Substitutions in a minibinder against a Brochothrix SLAP domain-containing protein

The binder covered a patch of strands and loops, with a helix alongside, on a SLAP domain-containing protein from Brochothrix. This surface offered hydrophobic side chains, exposed backbone groups and a positive charge. All structures and effects described here came from prediction, and no binding was measured.

Target sequence, possibly one domain of the protein: MDWMDYPDTLSADELLEQLNQANIKDFKGYLLFNAYHFQAKLVSIYHALQASDTIVLDLYNPNTDTGEDLLIAMTIDGDYIIEQNKTTLVVPVSLEAVQVERYPYPAVVFLKAYTAKKITSTILADV

Starting binder, 88 residues: SMSDIELLDKILDLIQAYAAGGGDEETKEEILRYREQVRDPKAQVLVMESLAALSRAQSAEEVKEALAPIRRAFFERGNEIEAEAARQ

A model of the two together, with the target as the first chain:
């Protein structure tokens, strides 16, 4: 995969830009990469997660002042992959906050690990 | 006013809610109201094809199977619209 050689230090924005420049729109037709960086969609997802369960709100902060959070991909099953504060969130299509998975590394590292089949997720399919 | 990309995103959310709710007529009417604002002819057709596909689904499993190509088509059309706008 082309992104296996990408630096682990790429920001989410740089990752999406490199995928776009390489004309990479998906991974195996399963992960559909977000080419247009739609901030309103991310805010909508965060709002739904906050409405789902207040206990999980400590896992993320939709009002961060960084402005660097980005939607990386949607799966063909409607799940989401988001980079927040150098970590990766996997959000189920149900938008149930208690089911959100957090991985302690940025999206570029997550994508490499997922490609290498090193991710055990209850949300993402093993493709 | 909403861009076609914002409209497609909203409509996809409503289509998923429509599918989960068992085909609620109020949600379908809302989808059609947003569709009226879409300017892109291919996106307009995509919305109607998506509703037709969901109308043929007769089980929860068939709904899930119908939604996968719908999600793909919406994401792909959104990307195409953005790419076309960048060329201009």
């Amino acid at each position: 995969m082309d992104w296996m050689d990408y630096p682990d230090t790429l920001s989410a924005d740089e990752l999406l830009e490199q995928l776009n420049q390489a004309n990479i729109k998906d991974f195996k037709g399963y992960l559909l990469f977000n080419a247009y960086h739609f901030q309103a969609k991310l805010v909508s997802i965060y709002h739904a997660l906050q409405a789902s369960d207040t206990i999980v709100l400590d896992l993320y902060n939709p009002n961060t002042d960084t402005g660097e959070d980005l939607l990386i991909a949607m799966t063909i099953d409607g799940d989401y992959i988001i980079e927040q504060n150098k970590t990766t969130l996997v959000v189920p299509v149900s938008l149930e906050a208690v089911q959100v998975e957090r991985y302690p590394y940025p999206a570029v590292v997550f994508l490499k690990a997922y490609t290498a089949k090193k991710i055990t997720s209850t949300i993402l399919a093993d493709v | 006013s909403m861009s076609d990309i914002e409209l497609l995103d909203k409509i996809l959310d409503l289509i998923q809610a429509y599918a989960a709710g068992g085909g609620d007529e109020e949600t379908k009417e809302e989808i059609l109201r947003y569709r009226e604002q879409v300017r892109d002819p291919k996106a307009q057709v995509l919305v109607m094809e998506s509703l037709a596909a969901l109308s043929r689904a007769q089980s929860a499993e068939e709904v899930k199977e119908a939604l996968a190509p719908i999600r793909r088509a919406f994401f792909e059309r959104g990307n195409e619209i953005e790419a076309e706008a960048a060329r201009q």

The binder's first helix lay against target Phe38 and Lys41. Its fourth helix crossed the target segments from Gly29 to Tyr36 and from Met74 to Gly78. Each variant was made from the running best, initially the starting design, and compared with it. All substitutions were in the binder.

Variant 1. Asn79Gln lengthened an amide side chain in the fourth helix that rested on target Tyr36. The predicted interaction was essentially unaffected, and the starting design was kept. Glutamine traded that packing for a hydrogen bond to the backbone of target Ala35, apparently an even exchange.

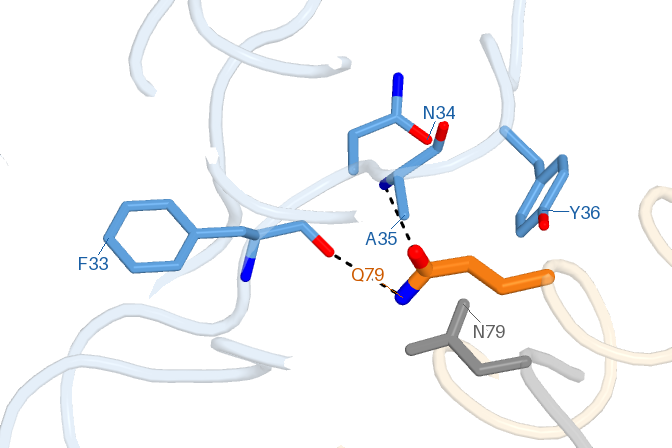
Asn79Gln beside target Asn34, Ala35 and Tyr36, with the old side chain gray, the new one orange and target residues blue. In every panel, a dashed line is a polar contact in that particular model; the discussion ignores those that don't recur across predictions.

Variant 2. Leu12Trp enlarged a first-helix residue that had no lasting contact with the target. In the model, this binder fell far short of the running best. No reliable bound arrangement emerged, perhaps because the rigid indole ring needed more room than the site allowed.

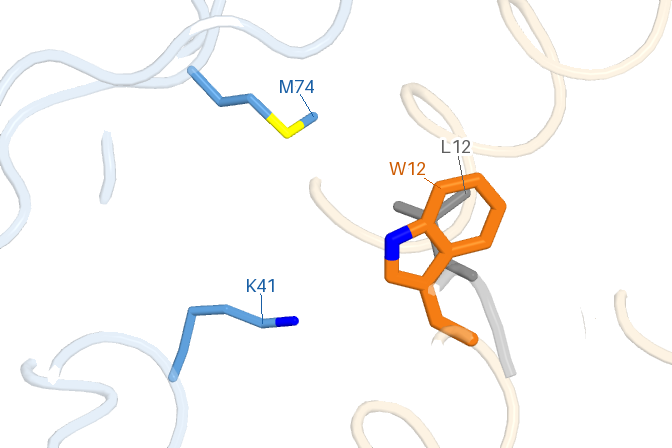
Leu12Trp with target Lys41 and Met74.

Variant 3. Asp24Ser in a loop, Ala43Gly in the third helix, and Gly78Val and Asn79Gln in the fourth came together. Of the old residues, only Asn79 consistently touched the target, at Tyr36. The set was expected to tighten binding, and all four were carried forward. Val78 packed against target His37, and Gln79 hydrogen-bonded to target Asn34 and the Ala35 backbone, while Ser24 and Gly43 made no regular contact. The broader interface may have helped, but no single substitution could be credited.

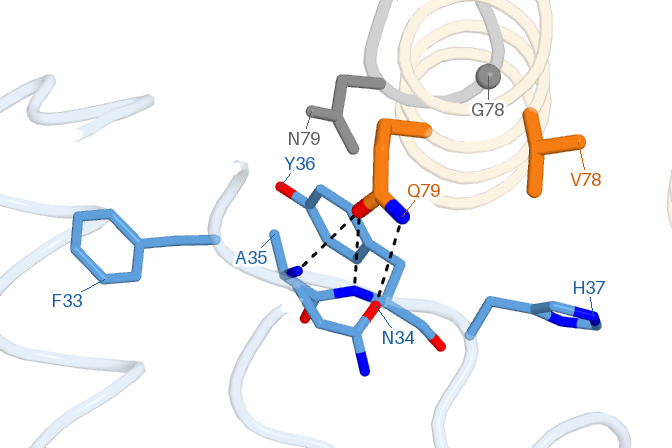
Asn79Gln and Gly78Val along target Phe33 to His37.

Variant 4. Ala68Ile added bulk where the fourth helix met target Ile76. The variant was predicted to associate less readily than the running best. Ile68 still touched Ile76, and binder Val78 reached target Phe38, but binder Arg72 lost its packing on target Gly29. The larger side chain may have nudged the helix out of place.

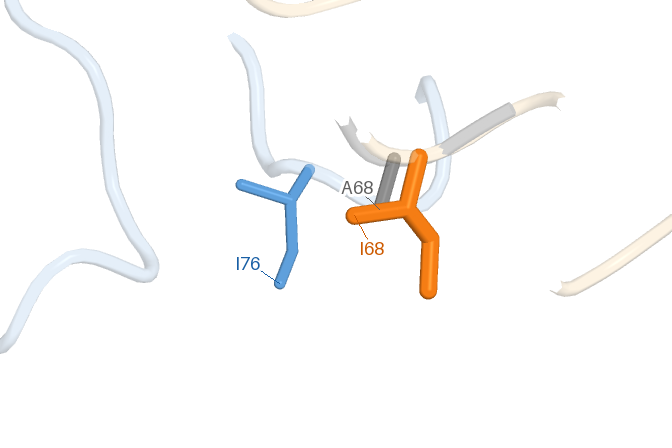
Ala68Ile next to target Ile76.

Variant 5. Arg72Glu reversed the charge of a residue that lay against target Gly29 and Leu32 and hydrogen-bonded to the Gly29 backbone. The design became a far weaker binder in the prediction, with no dependable placement on the target. Glutamate is shorter and cannot donate a hydrogen bond to a backbone carbonyl, which probably mattered.

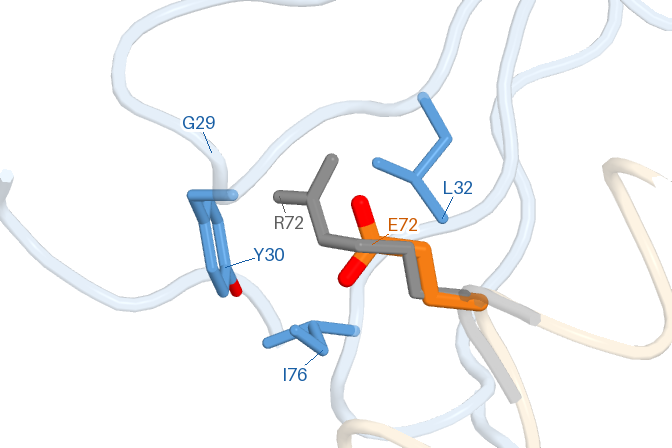
Arg72Glu with target Gly29, Tyr30, Leu32 and Ile76.

Variant 6. Asp40Ser removed a charge from a binder loop that had no persistent contact with the target. The modelled interaction suffered. Ser40 made no such contact either, and binder Val78 gained one with target Phe38, so the contacts did not explain the decline.

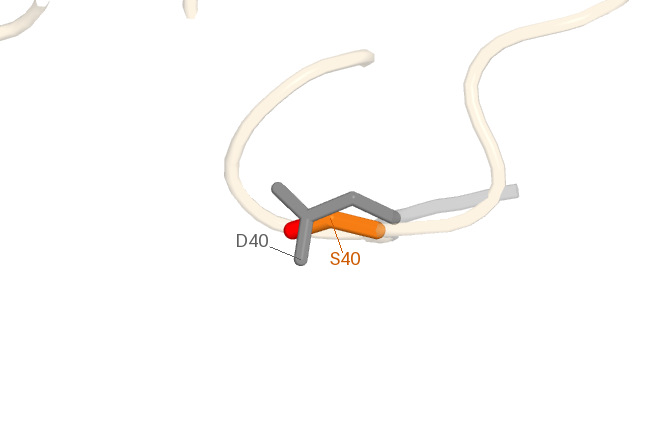
Asp40Ser, with no target residue near enough to draw.

Variant 7. Arg71His replaced an arginine that hydrogen-bonded to the backbone of target Ile76 and Asp77 and packed against target Asp77 and Gly78. The binder was computed to underperform the running best by a wide margin, and its position became uncertain. Histidine probably lacked the reach to engage this loop as arginine had.

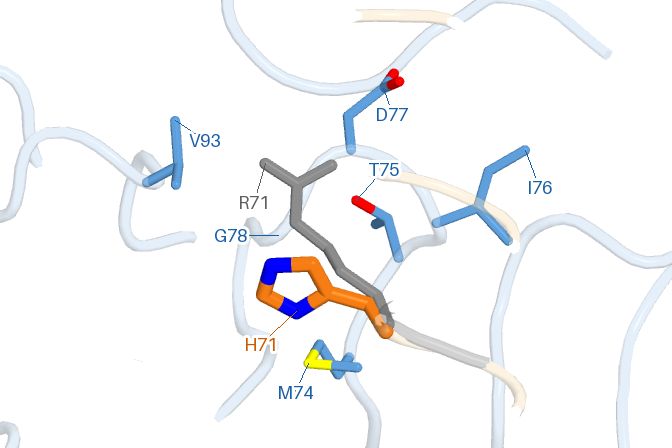
Arg71His laid onto the earlier design's pose, near target Ile76, Asp77 and Gly78.

Variant 8. Arg71Thr put a short, branched side chain against the same target loop. It was expected to make binding much weaker. Thr71 touched target Met74 and Ile76 and kept the Ile76 backbone bond, but lost target Asp77 and Gly78. A new salt bridge from binder Arg72 to target Asp26, and packing of binder Val78 on target Phe38, apparently could not compensate.

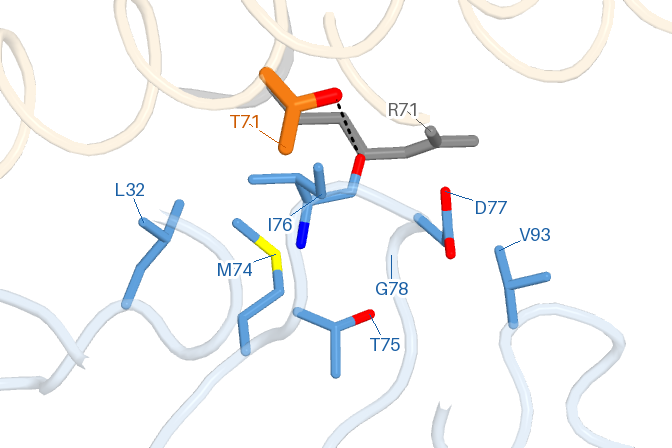
Arg71Thr with target Met74 to Gly78.

Variant 9. Phe75Glu replaced an aromatic ring that sat against target Leu32, Phe33, Asn34 and Met74. Predicted association was far poorer than for the running best, and no trustworthy complex emerged. Burying a carboxylate on this largely hydrophobic patch would likely have been costly.

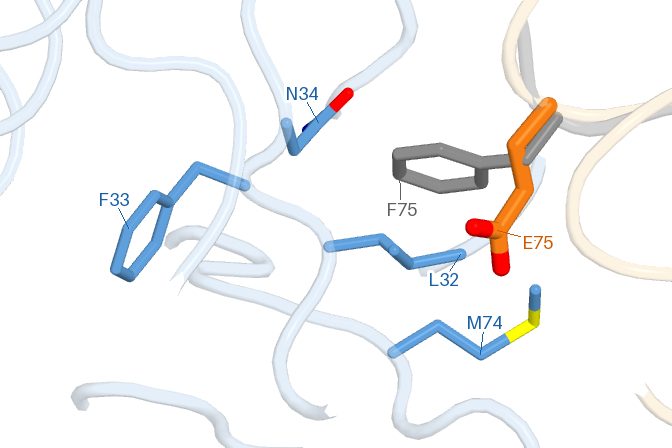
Phe75Glu laid onto the earlier design's pose, facing target Leu32, Phe33, Asn34 and Met74.

Variant 10. Arg71Trp offered a large aromatic ring to the target loop from Ile76 to Gly78, which the arginine had held. The result was a much weaker predicted binder without a well-defined binding position. Size alone seemed no substitute for a flexible chain ending in hydrogen-bond donors.

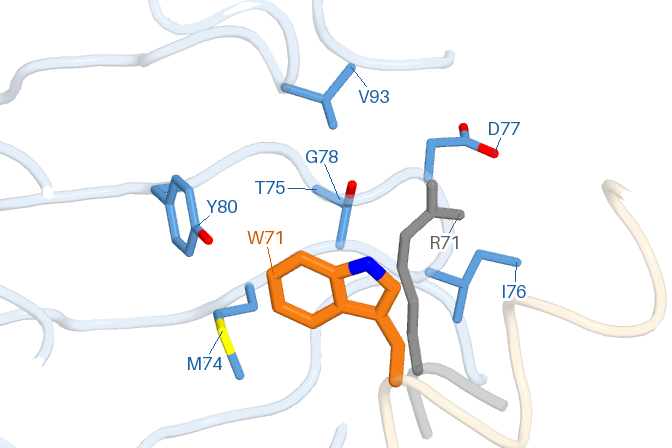
Arg71Trp with target Met74 to Gly78, Tyr80 and Val93.

Variant 11. Lys64Arg, Arg71Glu, Arg72Ala and Phe75Val all changed the fourth helix. Lys64 had only grazed target Asp77, whereas the arginines bonded to target backbone at Ile76, Asp77 and Gly29, and Phe75 covered target Leu32 and Met74. The computed interaction suffered badly, leaving the binder's placement unresolved. Losing three well-connected side chains was a plausible cause, though their effects could not be separated.

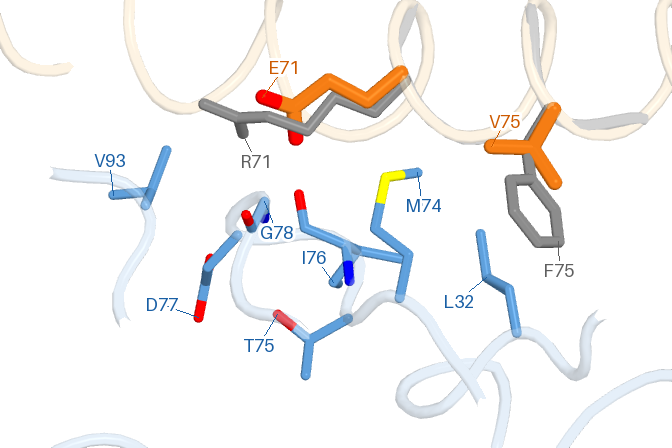
Arg71Glu and Phe75Val laid onto the earlier design's pose, near target Leu32 and Met74 to Gly78.

Variant 12. Leu12Met put an unbranched hydrophobic chain in place of the first-helix leucine, which had no regular target contact. The binder was predicted to outbind the running best, and the substitution was kept. Met12 had no regular contact either, though binder Val78 gained packing on target Phe38. That contact had also appeared in poorer variants, so the cause remained unclear. Flexible methionine may have fitted where tryptophan could not.

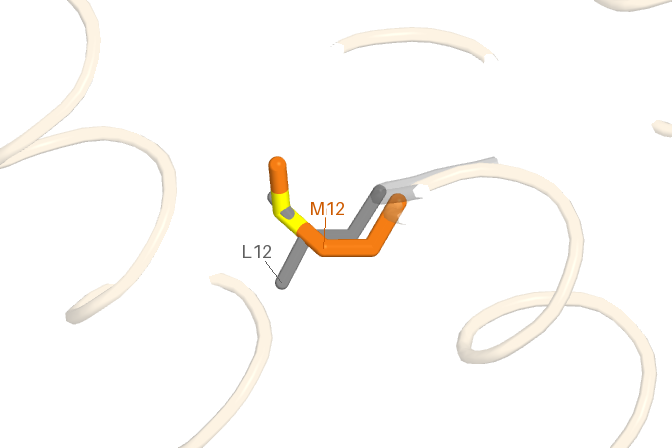
Leu12Met, with no target residue close enough to show.

Variant 13. Arg71Leu removed the polar tip of a residue that now bonded to the target Ile76 backbone and lay against target Asp77 and Gly78. Binding was expected to be far weaker. Leu71 merely packed on Ile76. Binder Met12 reached target Met74, while binder Gln79 gained packing on target Tyr36 but lost its bond to target Asn34. Hydrophobic contact seemed a poor replacement for arginine's hold on the loop.

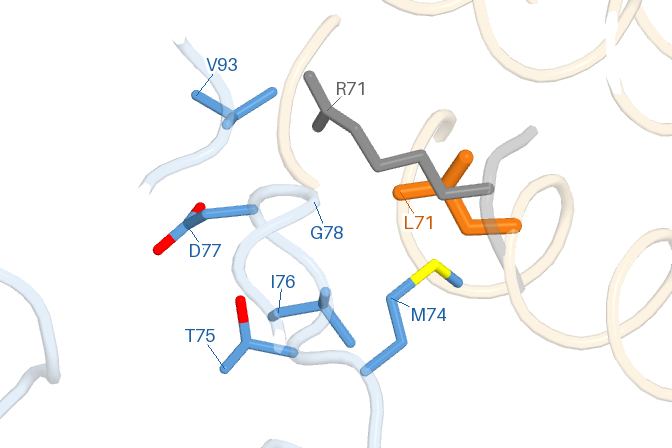
Arg71Leu with target Met74 to Gly78 and Val93.

Variant 14. Arg71Asn placed a short amide at the same loop, from target Ile76 to Gly78. In the model, the variant associated less readily than the running best. Asn71 packed on Ile76 and kept the backbone bond, but missed Asp77 and Gly78. As with threonine, that bond appeared insufficient without arginine's length and charge.

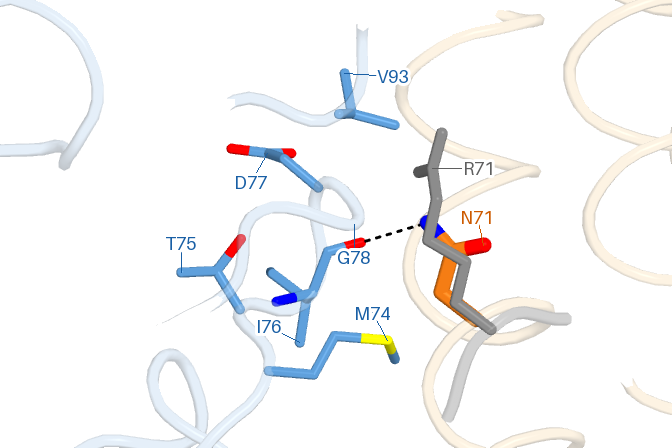
Arg71Asn beside target Ile76, Asp77 and Gly78.

Variant 15. Arg71Met, Gln79Arg, Glu82Val and Ala83Leu were combined. Arg71 had held the target's Ile76 loop, Gln79 had bonded to target Asn34 and the backbone of Ala35 and Tyr36, and Glu82 and Ala83 had rested on Tyr36. The design became a far weaker predicted binder with no credible bound position. Losing Arg71 might have sufficed, so the other three could not be judged.

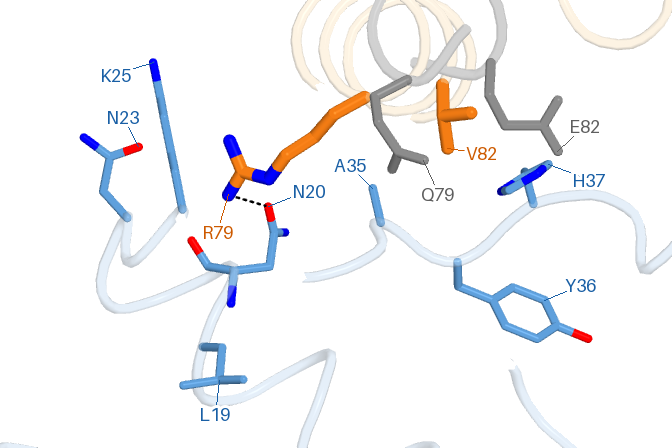
Gln79Arg and Glu82Val near target Ala35, Tyr36 and His37.

Variant 16. Ala68Leu enlarged the alanine touching target Ile76. The modelled interaction suffered greatly, and the binder could not be placed reliably. Together with the isoleucine result, this suggested that the helix sat too close to the target here for a bulky side chain.

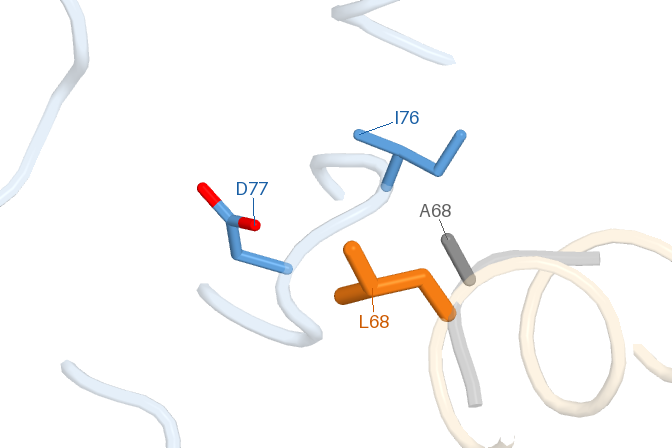
Ala68Leu with target Ile76 and Asp77.

Variant 17. Asp9Met, Asp13Gln, Ala68Ile and Phe75Met spanned both contacting helices. The aspartates had formed salt bridges with target Lys41, and Asp9 also touched target Phe38. Ala68 had met target Ile76, while Phe75 lay on target Leu32 to Asn34, Phe38 and Met74. The binder was predicted to trail the running best by far, with no settled arrangement. Lost charge pairing, crowding and loss of the ring could each have contributed; only Ala68Ile had been tried alone.

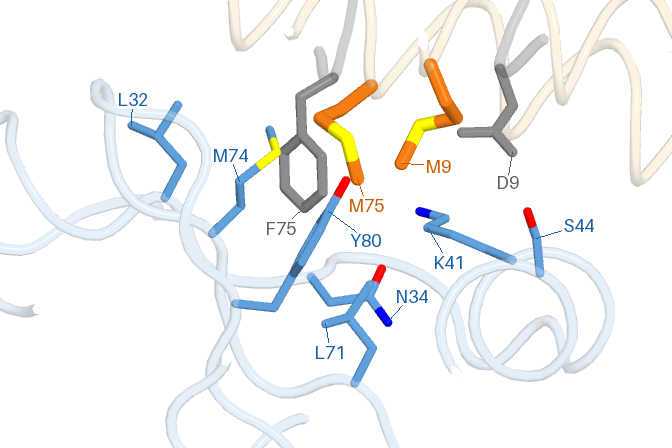
Phe75Met and Asp9Met with target Leu32, Asn34, Lys41 and Met74.

Variant 18. Ile5Ala trimmed a first-helix residue that leaned on target Phe38. It was expected to make binding much tighter, and it was carried forward. Ala5 still touched Phe38, binder Glu6 joined it, and binder Glu82 shifted from target Tyr36 to Phe38. The smaller side chain probably let both helices close around that ring.

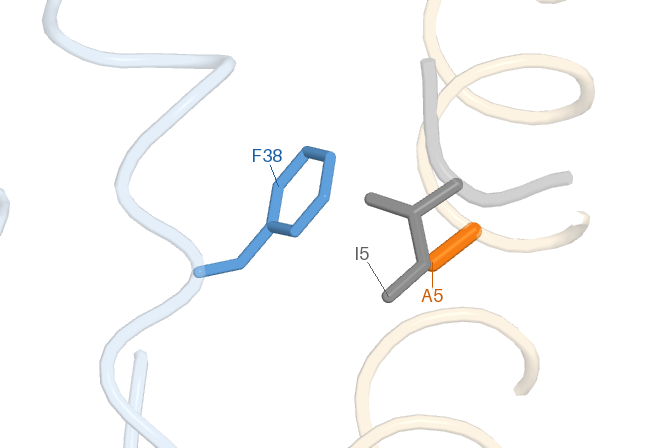
Ile5Ala against target Phe38.

Variant 18 was the best design overall, carrying Ile5Ala, Leu12Met, Asp24Ser, Ala43Gly, Gly78Val and Asn79Gln. Its interface was modelled with confidence, and its predicted binding far exceeded that of the starting design.

Final binder: SMSDAELLDKIMDLIQAYAAGGGSEETKEEILRYREQVRDPKGQVLVMESLAALSRAQSAEEVKEALAPIRRAFFERVQEIEAEAARQ

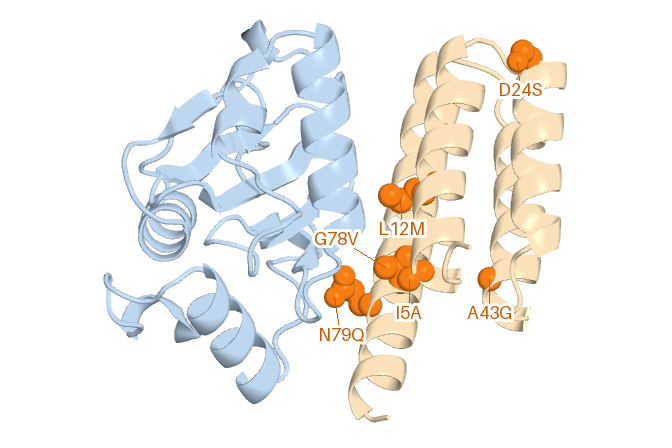
The final complex, with the target pale blue, the binder pale orange and side chains that differ from the start as orange spheres.

For this target, the predictions favored a fourth helix anchored by three binder residues: Arg71 reaching across the target loop from Ile76 to Gly78, Arg72 bonding to the target Gly29 backbone, and aromatic Phe75 covering target Leu32 and Met74. They favored alanine at binder positions 68 and 5, against target Ile76 and Phe38, and methionine at position 12, which ended up touching target Met74.

The best design also had Val78 on target Phe38, Gln79 bonding along target Asn34 to Tyr36, and Asp9 and Asp13 paired with target Lys41, although none was shown to help on its own. The predictions argued against every tested replacement of binder Arg71, glutamate at 72 or 75, bulk at 68, tryptophan at 12 and serine at 40.